Mutations in a minibinder against a Sophophora MD-2-related lipid-recognition domain-containing protein

The target is the MD-2-related lipid-recognition domain-containing protein from Sophophora.

Target sequence: MQHCTGGLTVLTAFVGICQLAASLNAKAKSWTYTLQETSCRSSDESIIKAETRIERMGRGEFGLSGSLTLAVQLPEDLEVEVLAYRSTDGGANYKLQPYSLQRQGIYAAINSFYKDMIMESAANCSNFPQFKDKLTVVEPHTFTFERCQVSTDAFPQYVPDGFYKLNFVTYGLVEFVWELILTIEKKTF

Starting minibinder sequence: KKKLKLKIIEIIMTIYHIKLEIIYKYLIKNTKNKETKKQIRKLYKEAIEFLEQMEMQSWFEVLNA

Predicted structure:
Amino acid sequence: MQHCTGGLTVLTAFVGICQLAASLNAKAKSWTYTLQETSCRSSDESIIKAETRIERMGRGEFGLSGSLTLAVQLPEDLEVEVLAYRSTDGGANYKLQPYSLQRQGIYAAINSFYKDMIMESAANCSNFPQFKDKLTVVEPHTFTFERCQVSTDAFPQYVPDGFYKLNFVTYGLVEFVWELILTIEKKTF
Amino acid sequence: KKKLKLKIIEIIMTIYHIKLEIIYKYLIKNTKNKETKKQIRKLYKEAIEFLEQMEMQSWFEVLNA
């Protein structure tokens, strides 16, 4: 009994460690995403104006393209939040999810979420800011992006599948709303 | 510091997924009744969904801190 139990426990632990090591060495996540639709609007296009679209990149890949014009220095007191809605019925009904980027100062979001999750992916497809430590001022500028894809490397290993509607909303001097619809699917083997 | 916390969350959730999969495979292999297998598959899908939602919530809690 003891030897059989000990052997089974060691084997289970060894298999678990090997699977964990393989997962930690894997560069791909358990899921893929596909961009579906995008739209944006601004409460004052003389302050922020954007045009966004989904472009095909070949081989069934899609990227985000467009422009965003900032006509004033990005205000320090502008706030942003990102809400996520999920549909399990092909996009017919969306439910608000209990995970979000909480409403916070836009510079805080730039120096955390953007820096850690987006900036590297944006480098070769856009003129969005690239910085090492902290971005403290964004001057008036027209940002362009062409067939950008965000790498999943910085995102969770497991994400519930389905249709997602992401709403990026600013608050303050201007209400800018960017909606992105995408699908998340589990990889099959 | 945040990156370390996110990595720890990833490791913990991976361990739970591995354990859940091992249990699932054992139960399916050792169950012959079709209706019972259907229930096991349903519970497994629900458990995976719960783990994925927990990982997402935990990840964003660290991100928002």

All structures and outcomes described here are computed from models of the binding interface, and none is measured.

Step 1 introduces Gln57Ile in the binder's second helix, and the variant scores about level with the starting design, which remains the reference. Glutamine and isoleucine both rest against target Pro98. The amide of Gln57 has no hydrogen bond to the target to lose, which may explain why a hydrocarbon side chain serves about equally well.

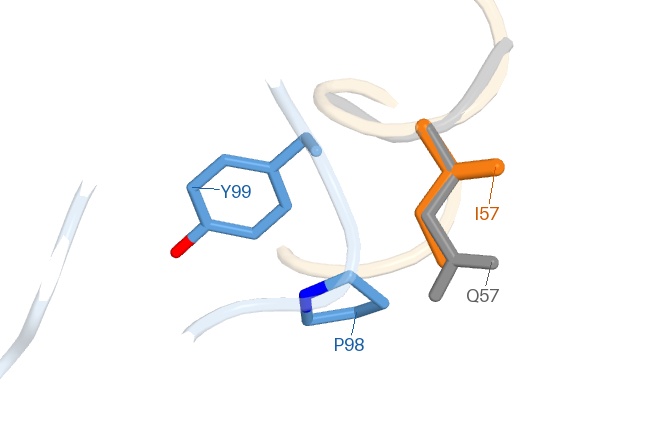
Gln57Ile beside target Pro98 and Tyr99, with the old side chain in gray, the new one in orange and the target's residues in blue. The close-ups each come from a single predicted structure, whose polar contacts are dashed; a bond that most other predictions lack is treated as absent in the text.

In step 2, Glu10Ile/Asn64Arg scores far below the reference and is discarded. Binder Glu10, in the first helix, originally lies against target Gln157. Asn64, near the end of the second helix, hydrogen-bonds to the backbone of target Ser100 and Gln102. The variant cannot be placed reliably on the target, so its contacts are unknown. A long arginine may be unable to reproduce the close backbone bonding of asparagine, but either mutation could be responsible.

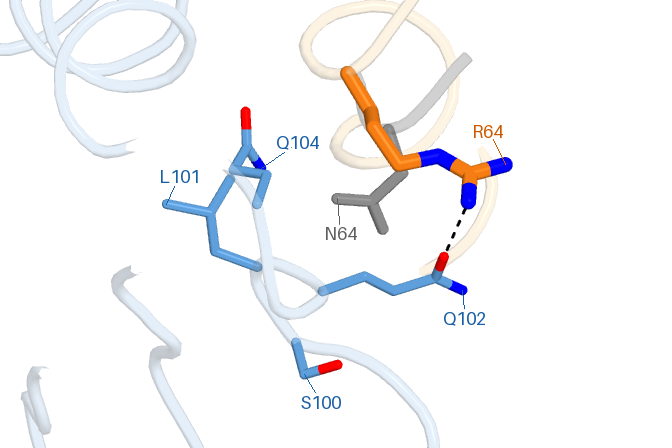
Asn64Arg with target Ser100, Leu101, Gln102 and Gln104.

Step 3 tests Leu6Trp/Lys7Arg in the first helix, which scores much the same as the reference and is not kept. Binder Leu6 only grazes target Met117, whereas the larger tryptophan reaches Pro156. Lys7 brushes target Leu24, and arginine finds no lasting partner. Elsewhere, binder Trp59 gains a hydrogen bond to the backbone of target Ala154, and binder Phe60 meets target Leu101. The contacts do not explain why these additions bring no benefit.

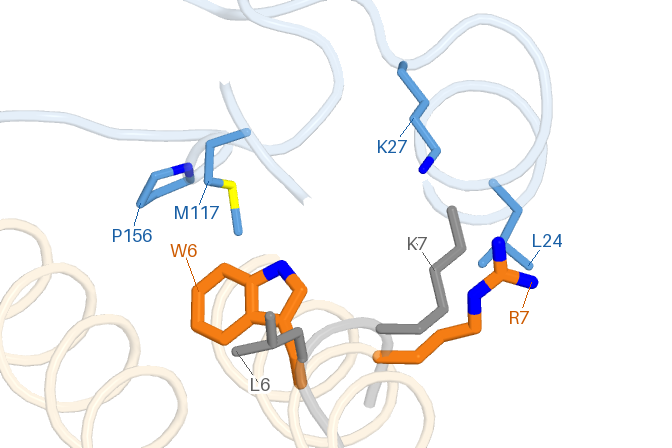
Leu6Trp/Lys7Arg with target Leu24, Lys27, Met117 and Pro156.

Ile15Val, in step 4, leaves the score essentially unchanged, and the reference stands. Binder Ile15 makes only glancing contact with target Leu20, and valine, one carbon smaller, has no persistent contact. This part of the first helix appears to contribute little in the starting design.

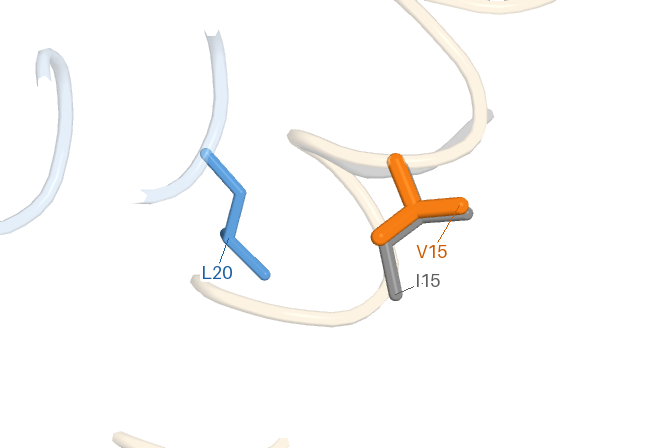
Ile15Val near target Leu20.

Step 5 combines Ile18Val/Glu55Ser, which scores above the reference and replaces it. Both side chains shrink and give up contacts. Binder residue 18 no longer lies against target Gln19. Glu55 had packed against target Pro156 and Tyr158 and hydrogen-bonded to the Gln157 backbone, while serine only skims Tyr158. Binder Glu10 now bonds to the Gln157 backbone instead, and binder Met13 settles against Tyr158, although binder Glu52 loses touch with target Val159. The smaller residues may let the first helix approach this target loop, but their separate effects are unknown.

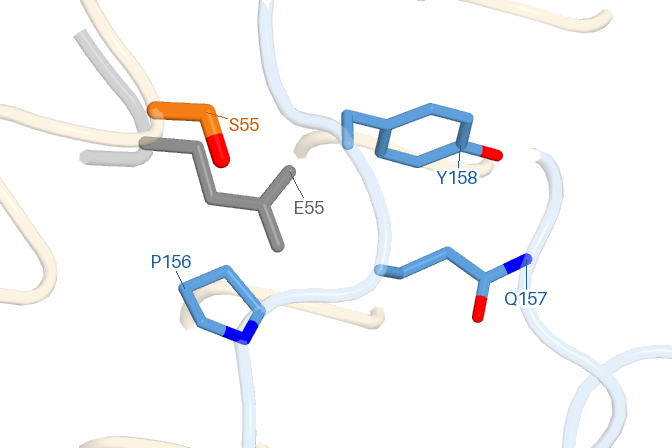
Glu55Ser with target Pro156, Gln157 and Tyr158.

With Gln53Met in step 6, the design scores below the new reference, and the mutation is dropped. Binder Gln53, in the second helix, hydrogen-bonds to target Gln97 and Tyr99 and packs against Tyr99 and Pro160. Methionine is similar in size but has no amide, and it contacts only Pro98. Since this is the only mutation in the step, the position probably needs a polar group that can hold it between the two target loops.

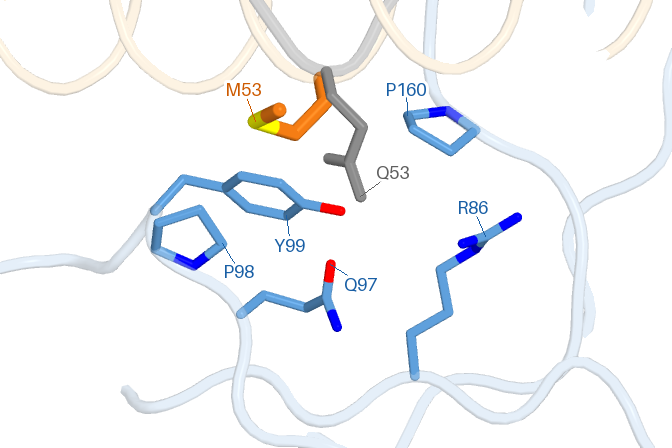
Gln53Met among target Arg86, Gln97, Pro98, Tyr99 and Pro160.

Step 7, Met13Tyr/Glu49Gln, scores below the reference and is not carried forward. Binder Met13 packs against target Tyr158, which the bulkier, stiffer tyrosine hardly reaches. Binder Glu49 forms a salt bridge with target Arg86, and neutral glutamine keeps no stable contact. One helical turn away, binder Gln53 also loses its packing against target Tyr99 and Pro160. The missing salt bridge and the poorer fit at position 13 are both plausible causes.

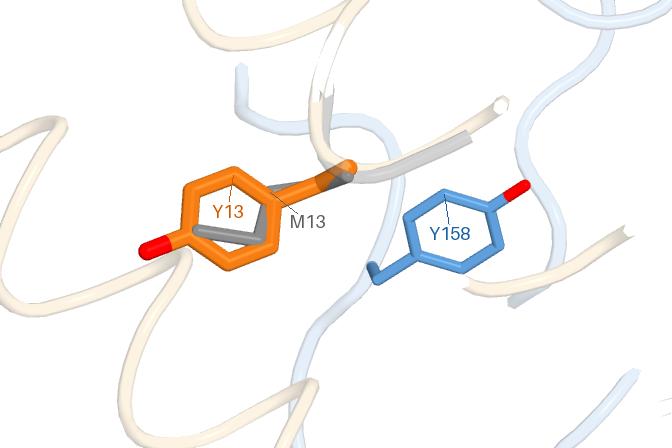
Met13Tyr beside target Tyr158.

In step 8, Glu10Arg/Glu49Gln scores far below the reference, which is retained. Binder Glu10 lies against target Pro156 and Gln157 and bonds to the Gln157 backbone. Arginine bonds to the backbone of target Asp153 instead and brings a positive charge close to target Lys29, where repulsion is expected. Gln49 again lacks the salt bridge, and binder Gln53 loses the same packing as before, along with its hydrogen bond to target Gln97. The recurrence suggests that Glu49 helps to position Gln53. The larger drop than in step 7 may reflect the charge reversal, though Glu10Arg is not tested alone.

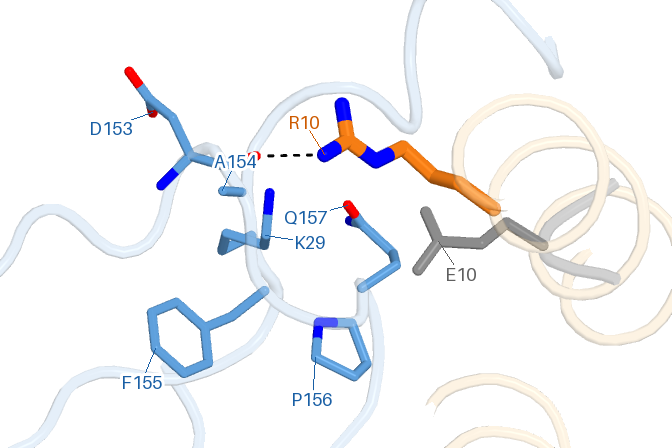
Glu10Arg with target Lys29, Asp153, Ala154, Phe155, Pro156 and Gln157.

Ile15Lys/Gln57Ile, in step 9, scores on a par with the reference and is set aside. Neither isoleucine nor lysine at binder position 15 engages the target consistently, so the added charge seems to matter little. Binder Ile57 keeps the contact with target Pro98, as it does in step 1.

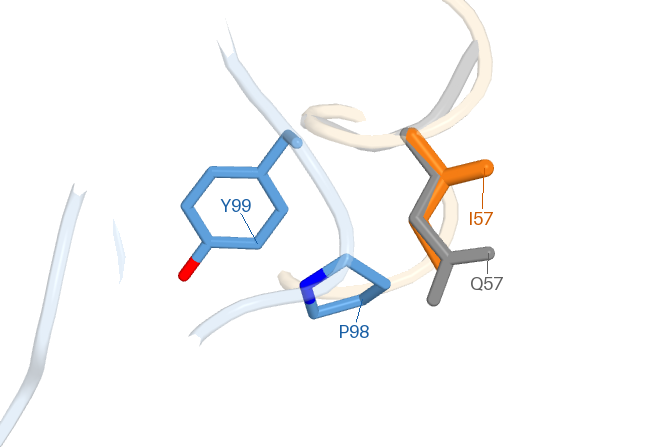
Gln57Ile next to target Pro98 and Tyr99.

Step 10 makes Glu52Tyr/Asn64Ser, and the score falls below that of the reference, so neither mutation is kept. Binder Glu52 packs against target Tyr158 and Pro160 and forms a salt bridge with Lys186. Tyrosine preserves the packing and adds Val159, but has no charge to pair with the lysine. At binder position 64, the shorter serine only brushes the target's Ser100 to Gln102 stretch and loses the backbone hydrogen bonds. Binder Thr14 gains contacts with target Ala21 and Tyr158, but the extra packing apparently does not offset the polar losses at one or both sites.

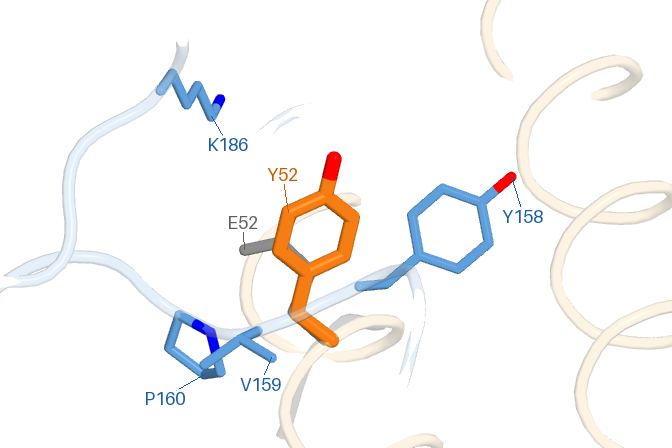
Glu52Tyr with target Tyr158, Val159, Pro160 and Lys186.

In step 11, Gln57Leu/Phe60Leu scores far below the reference and is discarded. In the reference, binder Gln57 rests on target Pro98, and binder Phe60 lies against target Tyr99 and Ser100. The variant yields no dependable model of the complex. Because position 57 tolerates isoleucine, loss of the flat aromatic ring at position 60 is the likelier cause, although leucine at 57 is not tested separately.

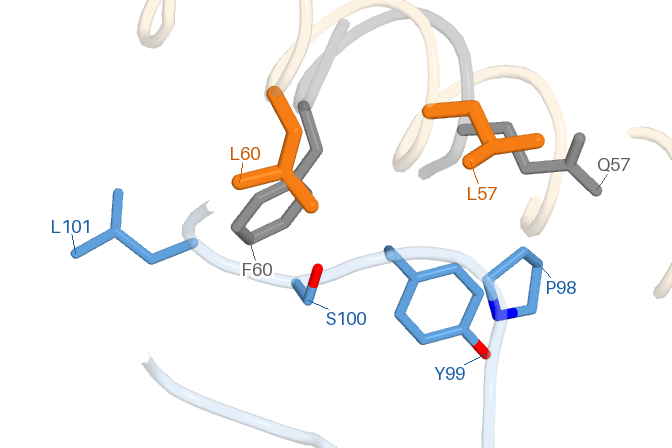
Gln57Leu/Phe60Leu with target Pro98, Tyr99, Ser100 and Leu101.

Glu10Gly, in step 12, scores about even with the reference and is not adopted. Without a side chain, binder residue 10 loses its packing against target Pro156 and Gln157 and its bond to the Gln157 backbone, and it merely grazes Asn25. Binder Met13 also leaves target Tyr158. In exchange, the first helix meets a target helix, with binder Ile11 against Asn25 and binder Thr14 and Ile15 against Ala21. These gains and losses may roughly cancel.

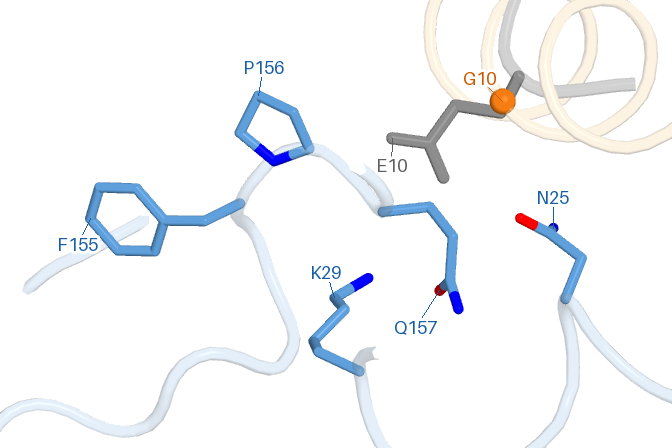
Glu10Gly with target Asn25, Lys29, Phe155, Pro156 and Gln157.

Step 13 tests Glu10Asp, which scores above the reference and takes its place. Aspartate keeps the negative charge, the packing against target Gln157 and the hydrogen bond to its backbone, while giving up Pro156. Binder Thr14 now packs against target Ala21 and Tyr158 and hydrogen-bonds to Asn25. The shorter acid may allow the first helix to sit against the target helix, as glycine does, while keeping the hold on the loop that glycine loses. Here the gain belongs to a single mutation.

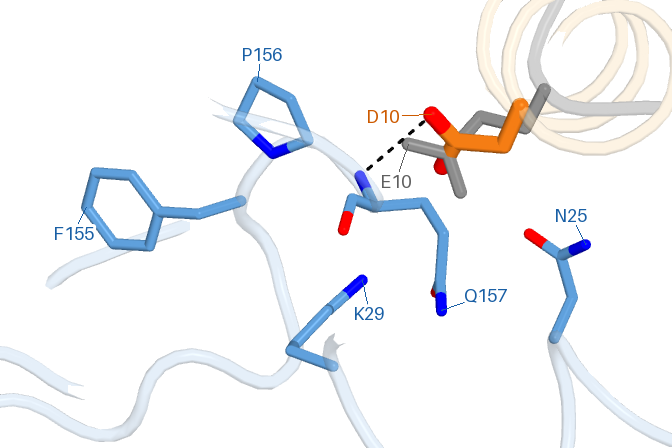
Glu10Asp with target Asn25, Lys29, Phe155, Pro156 and Gln157.

In step 14, Ile15Gln/Phe60Tyr scores far below the updated reference and is dropped. Binder Ile15 now packs against target Cys18 and Ala21, and binder Phe60 still lies against target Tyr99 and Ser100. The predicted placement of the variant is too uncertain to assign contacts. The tyrosine hydroxyl may fit poorly against the target loop, or glutamine may spoil a nonpolar contact. The earlier tolerance at position 15 does not settle the question, because that residue then had almost no contact with the target.

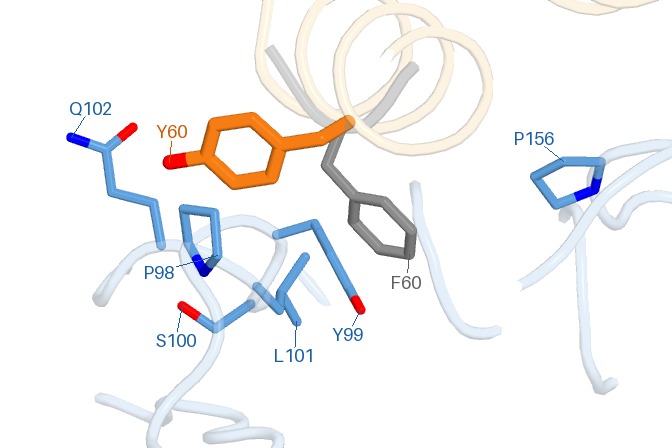
Phe60Tyr with target Pro98, Tyr99, Ser100, Leu101, Gln102 and Pro156.

Met13Ala/Glu52Asp, in step 15, scores above the reference and is carried forward. Despite its size, binder Ala13 still contacts target Tyr158. Binder Asp52 retains the salt bridge with target Lys186 and the packing against Pro160, and it exchanges Tyr158 for Val159. Binder Ile11 also gains a contact with target Ala22. Shorter side chains may again permit a closer fit without sacrificing a charge pair, but neither mutation can be credited alone.

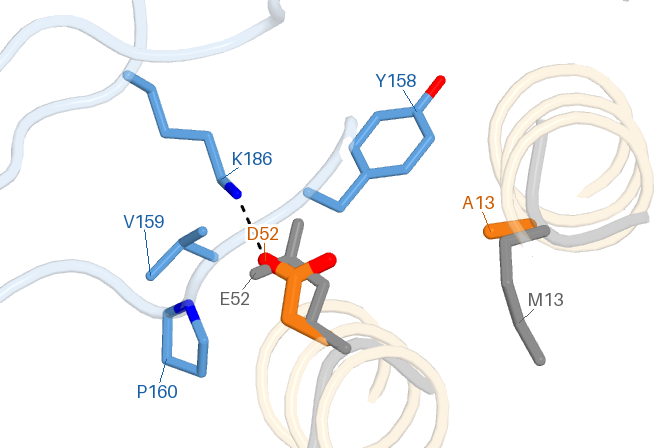
Met13Ala/Glu52Asp with target Tyr158, Val159, Pro160 and Lys186.

The best design overall is the product of step 15 and carries Glu10Asp/Met13Ala/Ile18Val/Glu52Asp/Glu55Ser. It scores far above the starting design, and its interface is predicted with confidence.

Final minibinder sequence: KKKLKLKIIDIIATIYHVKLEIIYKYLIKNTKNKETKKQIRKLYKEAIEFLDQMSMQSWFEVLNA

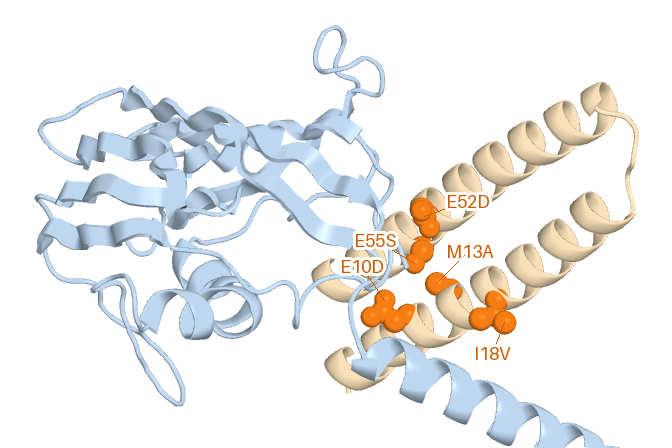
The whole final complex, with the target in pale blue, the binder in pale orange and the side chains that differ from the start as orange spheres.

Against this target, the predictions favor a second helix that combines polar anchors with nonpolar packing. The anchors are acids at binder positions 49 and 52, paired with target Arg86 and Lys186, glutamine at 53 for target Gln97 and Tyr99, and asparagine at 64 for the backbone of target Ser100 and Gln102. Binder Phe60 lies against target Tyr99 and Ser100. Binder Met56 and Trp59, which are never varied, cover target Tyr99, Met117, Phe155, Pro156 and Val159. Position 57 accepts glutamine or isoleucine.

The predictions also favor compact side chains near the target's Pro156 to Pro160 loop: aspartate at binder positions 10 and 52, alanine at 13, and serine at 55 together with valine at 18. Of these, only Asp10 is supported by a mutation made alone. In this arrangement, binder Ile11, Thr14 and Ile15 meet the target helix around Ala21, and Thr14 and His17 contact target Tyr158. The predictions argue against replacing the amide at 53 with a nonpolar group. On the less direct evidence of paired mutations, they also disfavor neutralizing the acids at 49 or 52, placing a positive charge at 10 near target Lys29, and substituting Phe60 or Asn64.